Mutating a minibinder against a halobacterial output domain

The target is a halobacterial output domain-containing protein, or possibly one domain of it. Its site comprises a strand with an exposed edge, a neighbouring helix and nearby loops.

Target sequence: MAKANTSYDGGGPDDTFRRATEAVKRRGGDALRVVFRYDPNGVDVRYVDERRLEEDLLPRIHQLRERALELGDATEDTEVDAHGDVETLLAVHEDAAVLFLLVTPDEGLVAVHDRTDEPFDGDLL

Starting binder, 64 residues: PRIIISFSGGEEIVFDFDDEEAFKSMSPEEIAEIFLDFLKKLKNEKNFPKVKKALIVILKEFKQ

Structure prediction before any mutation:
Amino acid sequence: MAKANTSYDGGGPDDTFRRATEAVKRRGGDALRVVFRYDPNGVDVRYVDERRLEEDLLPRIHQLRERALELGDATEDTEVDAHGDVETLLAVHEDAAVLFLLVTPDEGLVAVHDRTDEPFDGDLL
Amino acid sequence: PRIIISFSGGEEIVFDFDDEEAFKSMSPEEIAEIFLDFLKKLKNEKNFPKVKKALIVILKEFKQ
């Protein structure tokens, strides 16, 4: 054991998204419906539960990307405080939950899963 | 409906709105003010401009 790996240094942006995607998949299990990475250029779908594939999935992914970009813009740091930065938001509906992970103001990860009361990022920290 | 916001420092805030009929009849801005008033009392913190903006945006998810 050369050293402790308790830090969240991540190495780089792709490592951050890889870690986040794996954490979301691990936590969501059979409840997970879709996971995608987004940025100003588009989306990169990382997981789809084929059993729940719906005709409105692509329009919904596009809508969620627009919402995520709005969240990034709304939480962009204009009043600098490291402890005040919003990192994740979870919206829990009647039948589904949507997780927004804000990596930068214009890129991040979105996951949709069956309704759950358990916060993903609270458990990830 | 429930919203959970996590911060880079490890803090987590849970907003829970029990009255579904009132929730449906109110705008995102109105609901956000209710949550912010509650948060200021509960966390004894002074200013949440980023949380307010984030709440208004994410509440649109419930108005789809």
């Amino acid at each position: 054991m050369a050293k402790a790996n308790t830090s969240y240094d991540g190495g780089g942006p792709d490592d951050t998204f890889r870690r986040a995607t794996e954490a979301v998949k691990r936590r969501g299990g059979d409840a997970l419906r879709v996971v995608f990475r987004y940025d100003p250029n588009g989306v990169d779908v990382r997981y789809v539960d084929e059993r729940r594939l719906e005709e409105d999935l692509l329009p919904r992914i596009h809508q969620l990307r627009e919402r995520a970009l709005e969240l990034g813009d709304a939480t962009e740091d204009t009043e600098v405080d490291a402890h005040g930065d919003v990192e994740t938001l979870l919206a829990v509906h009647e039948d589904a939950a949507v997780l927004f992970l804000l990596v930068t103001p214009d890129e991040g990860l979105v996951a949709v899963h069956d309704r759950t009361d358990e916060p993903f990022d609270g458990d990830l920290l | 409906p429930r919203i959970i916001i996590s911060f880079s420092g490890g803090e987590e805030i849970v907003f829970d709105f029990d009255d579904e009929e009132a929730f449906k009849s109110m705008s995102p801005e109105e609901i956000a003010e209710i949550f912010l008033d509650f948060l200021k009392k509960l966390k004894n913190e002074k200013n949440f401009p980023k949380v307010k903006k984030a709440l208004i945006v994410i509440l649109k998810e419930f108005k789809q």

The binder's first strand pairs with the target's strand around E87 to V92, while its third helix lies against the target's helix around R67 to A74. Every structure and outcome here is computed, and no binding has been measured. Each candidate mutates the running best, and mutated positions are always the binder's.

Are R2→Y and E61→R together harmful or helpful?

Result: Very harmful, the prediction suggests. R2, on the first strand, makes backbone hydrogen bonds with the target's V92, and E61, on the third helix, forms salt bridges with the target's R60 and R67. The mutant cannot be placed reliably. Putting arginine beside those arginines plausibly turns attraction into repulsion, though neither mutation is tested alone.

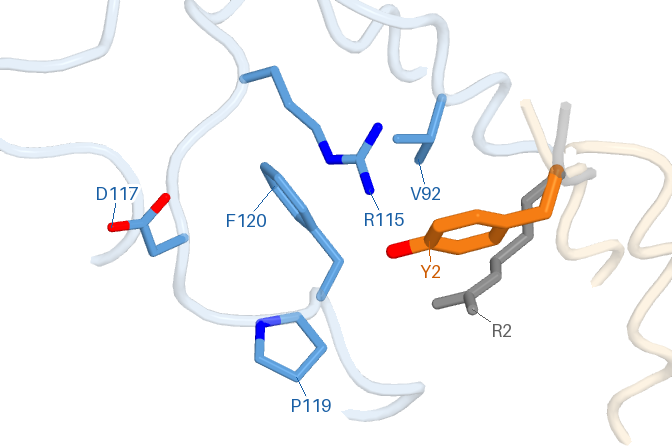
R2→Y near the target's V92 and P119, with the old side chain gray, the new one orange and target residues blue. Here and below, any dashes link polar atoms that lie close in one sampled model; only those that persist from model to model count as bonds in the text.

Is the variant with S6→R and I58→M predicted to bind less well than the running best?

Result: No; better binding is predicted. On the first strand, R6 keeps serine's backbone pairing with the target's E87 and T88 and reaches out to hydrogen-bond with the G122 backbone. On the third helix, flexible M58 retains isoleucine's contacts with the target's L89, A91 and F100 and adds L71 and L90. Either could account for the gain, and both are carried forward.

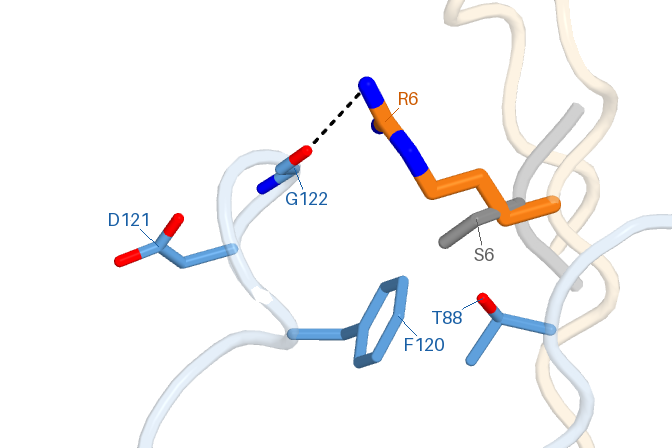
S6→R beside the target's T88 and G122.

How would E61→T change the interaction with the target?

Result: It is predicted to weaken it. Glutamate bridges to the target's R60 and R67, whereas short, neutral threonine only grazes L64 and R67. As a lone mutation, this suggests that the basic patch favors a side chain with negative charge and enough reach.

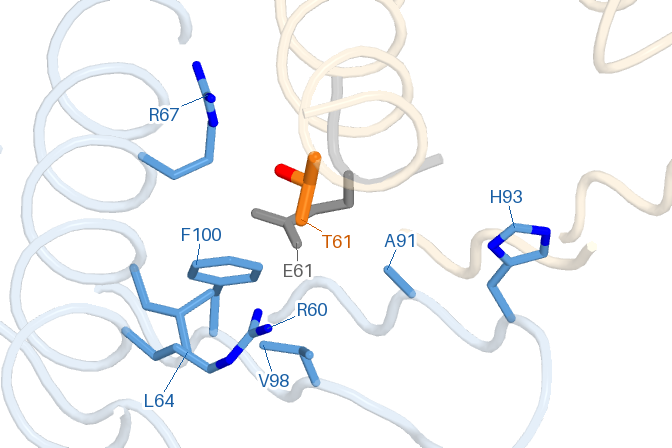
E61→T near the target's R60, L64 and R67.

Is tighter or looser binding predicted after S8→Y and K53→F?

Result: Much looser, as modelled. Y8, just past the first strand, keeps its backbone bond to the target's D85 and adds hydrogen bonds to the L102 and V103 backbone. On the third helix, F53 gives up lysine's contact with the target's A74 and merely brushes E70. The binder's R6 and M58 also lose packing, so the new rings may disturb the overall fit.

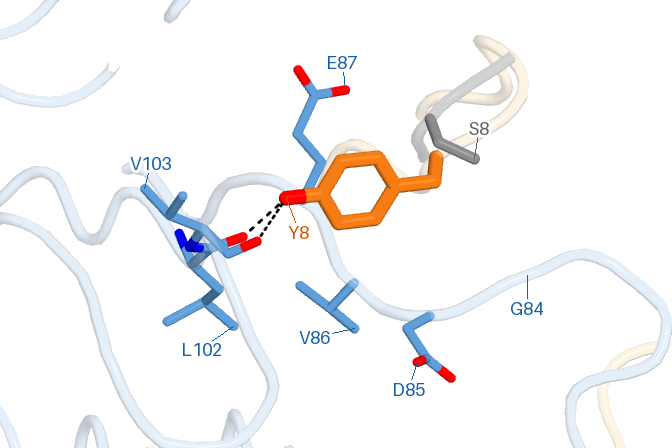
S8→Y near the target's D85, E87, L102 and V103.

Are R2→Y and K60→W together harmful or helpful?

Result: Strongly harmful, by prediction. Y2 preserves arginine's contacts with the target's V92. On the third helix, W60 forfeits lysine's salt bridge with the target's E70 and most of its contact with R67. That lost charge pair is the visible suspect, but Y2 may contribute.

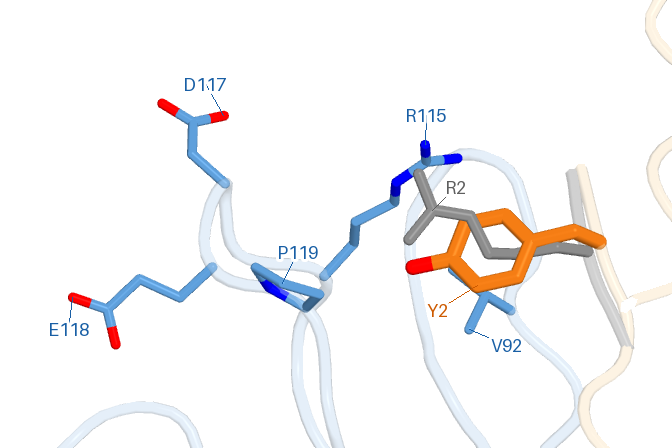
R2→Y beside the target's V92, R115 and P119.

Is the variant with F48→S and M58→W expected to bind less well than the running best?

Result: Yes, far weaker binding is predicted. F48, in the loop before the third helix, rests against the target's H83, and M58 sits among L71, L89 and F100. No dependable arrangement emerges for the mutant. Tryptophan may overfill that hydrophobic pocket, or serine may remove support from the binder's loop.

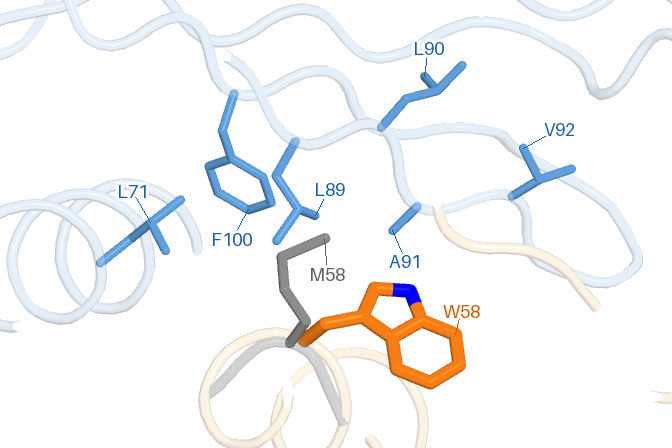
M58→W with the target's L71, L89, A91 and F100.

How would V57→T change the interaction with the target?

Result: It would weaken it sharply, the model indicates. V57, on the third helix, lies against the target's R67, E70 and L71. Threonine loses R67, and the binder's R6 loses its bond to the target's G122. Since threonine is about valine's size, the likely cost is a hydroxyl where a methyl group met nonpolar surface.

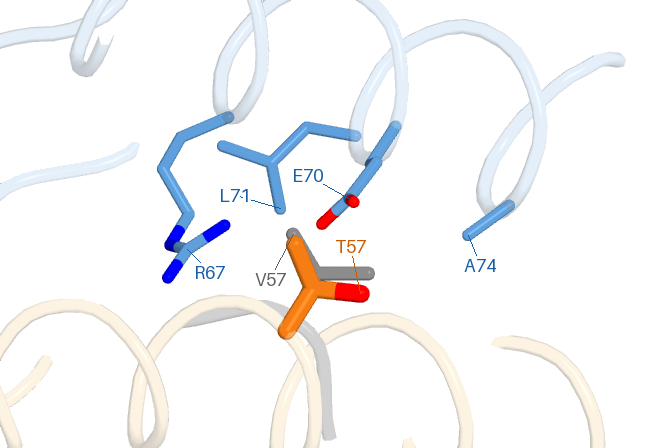
V57→T beside the target's R67, E70 and L71.

Is tighter or looser binding expected after R2→N and E61→A?

Result: Far looser, in the prediction. The parent's contacts, R2 with the target's V92 and E61 with R60 and R67, cannot be followed because the mutant's placement is uncertain. Alanine cannot form salt bridges, which fits the E61→T outcome, while asparagine, generally a poor strand former, may add to the loss.

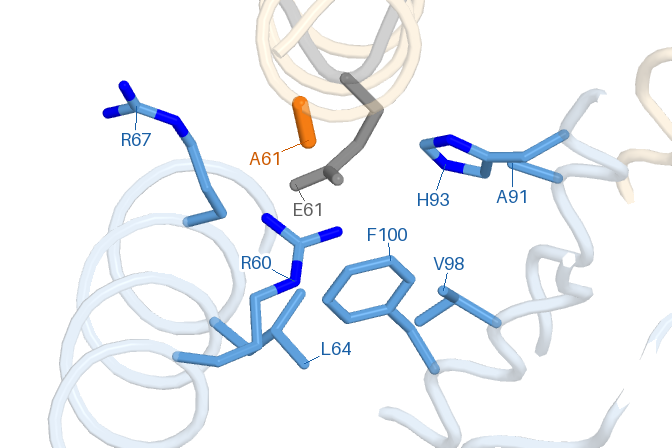
E61→A near the target's R60 and R67.

Is K50→Q harmful or helpful?

Result: Helpful, the prediction says. Near the start of the third helix, lysine forms a salt bridge with the target's D85 and a hydrogen bond to the G84 backbone. Glutamine instead hydrogen-bonds with D85 and the backbone of T75, T78 and V86, and nestles against V80. An amide both donates and accepts hydrogen bonds, which probably suits this loop better than a charge does. Q50 is carried forward.

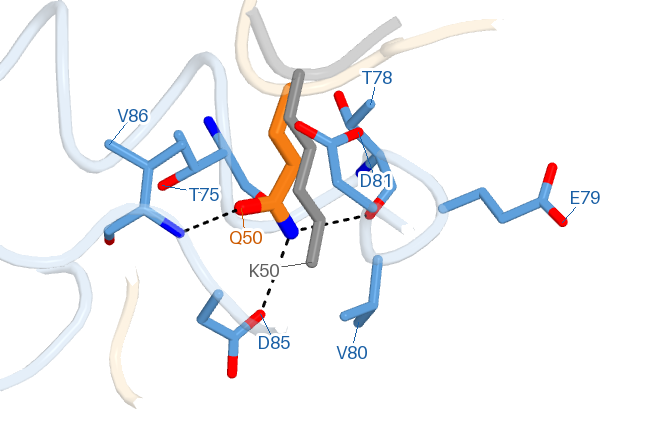
K50→Q among the target's T75, T78, V80, D85 and V86.

Is the variant with P49→R and V57→I predicted to bind less well than the running best?

Result: Yes, much weaker binding is expected. P49 begins the third helix and touches the target's T78 and E79, whereas arginine finds no lasting partner. I57 keeps the target's E70 and L71 but loses R67. The binder's Q50 also drops its bond to the target's T78, so proline may help position its neighbour, though the two mutations are not separated.

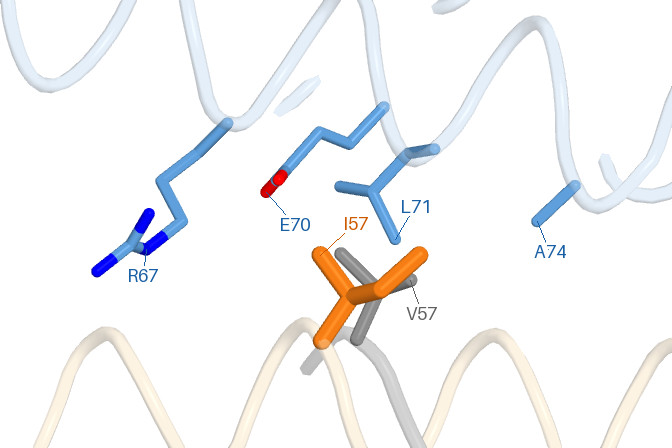
V57→I beside the target's R67, E70 and L71.

How would F7→Y and S27→T change the interaction with the target?

Result: They are predicted to strengthen it. On the first strand, Y7 keeps phenylalanine's packing against the target's D81, H83, G84 and V86 and adds a hydrogen bond to D81. Loop position 27 makes no consistent target contact with either residue. The tyrosine hydroxyl is the likelier cause, although an indirect effect of T27 remains possible. Both are carried forward.

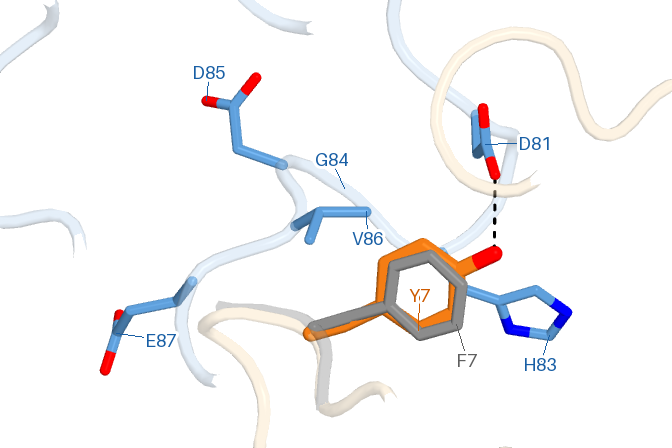
F7→Y beside the target's D81, H83, G84 and V86.

Is tighter or looser binding predicted after Y7→R and E61→Q?

Result: Much looser, as computed. R7 gains a salt bridge with the target's D81 but loses the ring's packing against D81 and G84. Q61 trades salt bridges with the target's R60 and R67 for a hydrogen bond to R67. Glutamine has glutamate's length, so this hints that charge matters at 61, though losing the ring could also explain it.

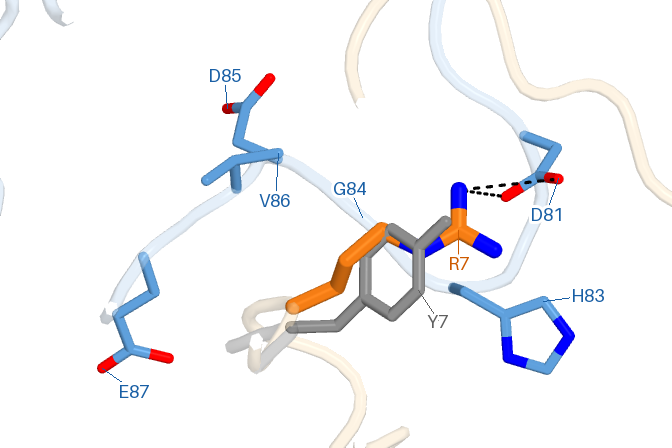
Y7→R near the target's D81, H83, D85 and V86.

Are R6→A and E11→N together harmful or helpful?

Result: Predicted to be very harmful. A6 maintains the strand pairing but loses arginine's bond to the target's G122 and the salt bridge it now makes with D123. N11, on the second strand, touches and hydrogen-bonds with the target's H83 just as glutamate does. The contacts point toward position 6, although N11 also removes a charge.

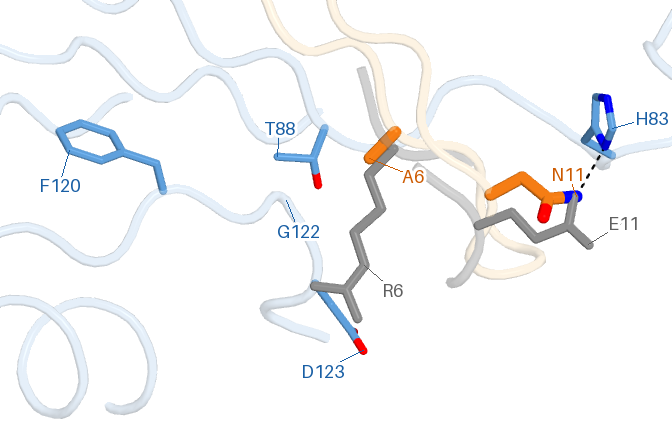
R6→A and E11→N with the target's H83, T88, G122 and D123.

Is the variant with S8→K and V57→I expected to bind less well than the running best?

Result: Yes, weaker binding is predicted. K8 keeps serine's contacts with the target's D85 and E87 without gaining a salt bridge, and I57 meets the same target residues as valine. Elsewhere, the binder's E45 loses its hydrogen bond to the target's H83, and E61 its contact with A91. The contacts offer no clear explanation.

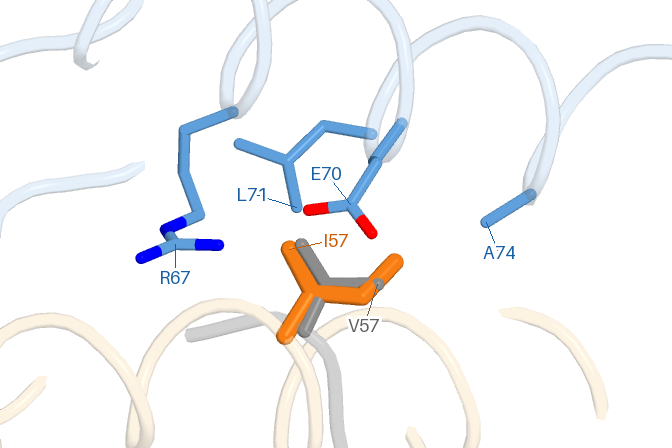
V57→I near the target's R67, E70, L71 and A74.

How would P49→R and V57→I change the interaction now that Y7 and T27 are present?

Result: They would weaken it greatly, according to the model. R49 abandons proline's contacts with the target's T78, E79 and D81, and Q50 again loses its bond to T78. This time I57 retains the target's R67, so losing that contact is not necessary for the decline. Removing proline looks the likelier cause, though isoleucine is never tested alone.

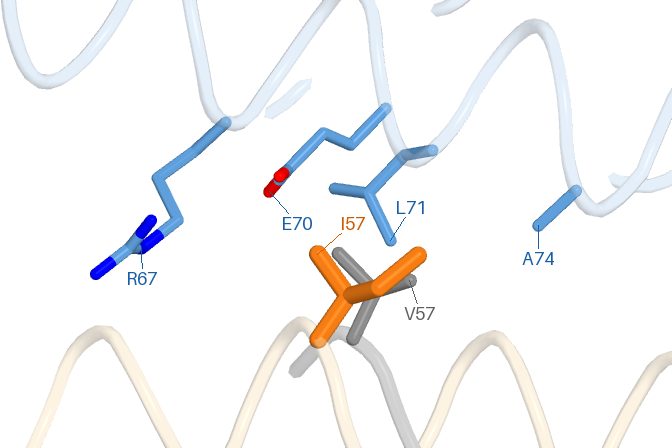
V57→I against the target's R67, E70 and L71.

Is tighter or looser binding expected after K46→Y and A54→L?

Result: Neither, really, in the prediction. Y46, in a loop, gains a contact with the target's H83 that lysine lacks. On the third helix, L54 presses against the target's L71, A74, V86 and L89, where alanine makes only light contact. However, the binder's R6 loses its bonds to the target's G122 and D123, and Y7 its bond to D81. Gains and losses may cancel, and the running best stands.

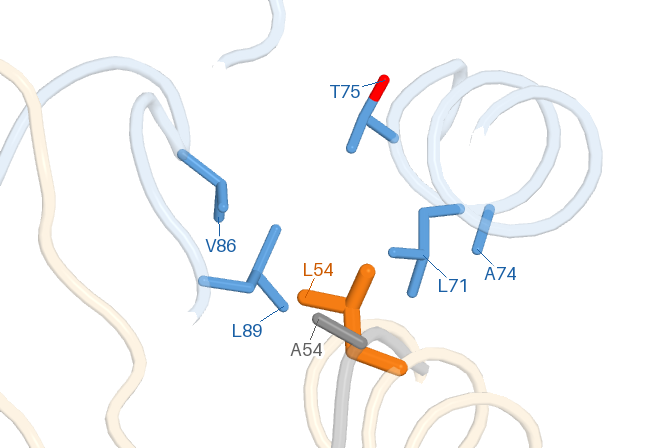
A54→L among the target's L71, A74, V86 and L89.

The overall best carries S6→R, F7→Y, S27→T, K50→Q and I58→M. Its interface is modelled with confidence, and it is predicted to bind far better than the starting design.

Final sequence: PRIIIRYSGGEEIVFDFDDEEAFKSMTPEEIAEIFLDFLKKLKNEKNFPQVKKALIVMLKEFKQ

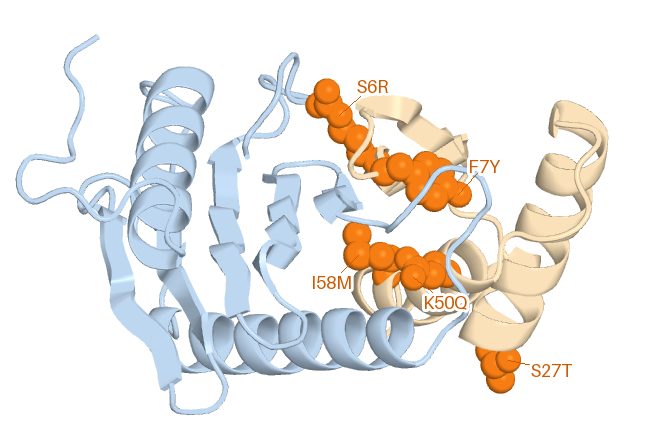
The whole final complex, with the target pale blue, the binder pale orange and side chains that differ from the start as orange spheres.

For this target, the predictions favor a binder strand, positions 2 to 8, paired with the target's D85 to V92. On it they favor a long, basic arginine at 6 reaching the target's G122 and D123, and a tyrosine at 7 that both packs and hydrogen-bonds with D81. Along the third helix they favor proline at 49 and glutamine at 50 against the target's loop, nonpolar valine at 57, and flexible methionine at 58 in the hydrophobic pocket. Complementary charges complete the site, with lysine at 60 facing the target's E70 and glutamate at 61 facing R60 and R67.

The clearest things to avoid, each tested alone, are polar threonine at 57 and short, neutral threonine at 61. Evidence from paired mutations also cautions against any other loss of the charge at 61, removing P49 or R6, and bulky aromatics at 2, 8, 53, 58 or 60. Extra packing appears to offer little when established hydrogen bonds and salt bridges are lost along the way.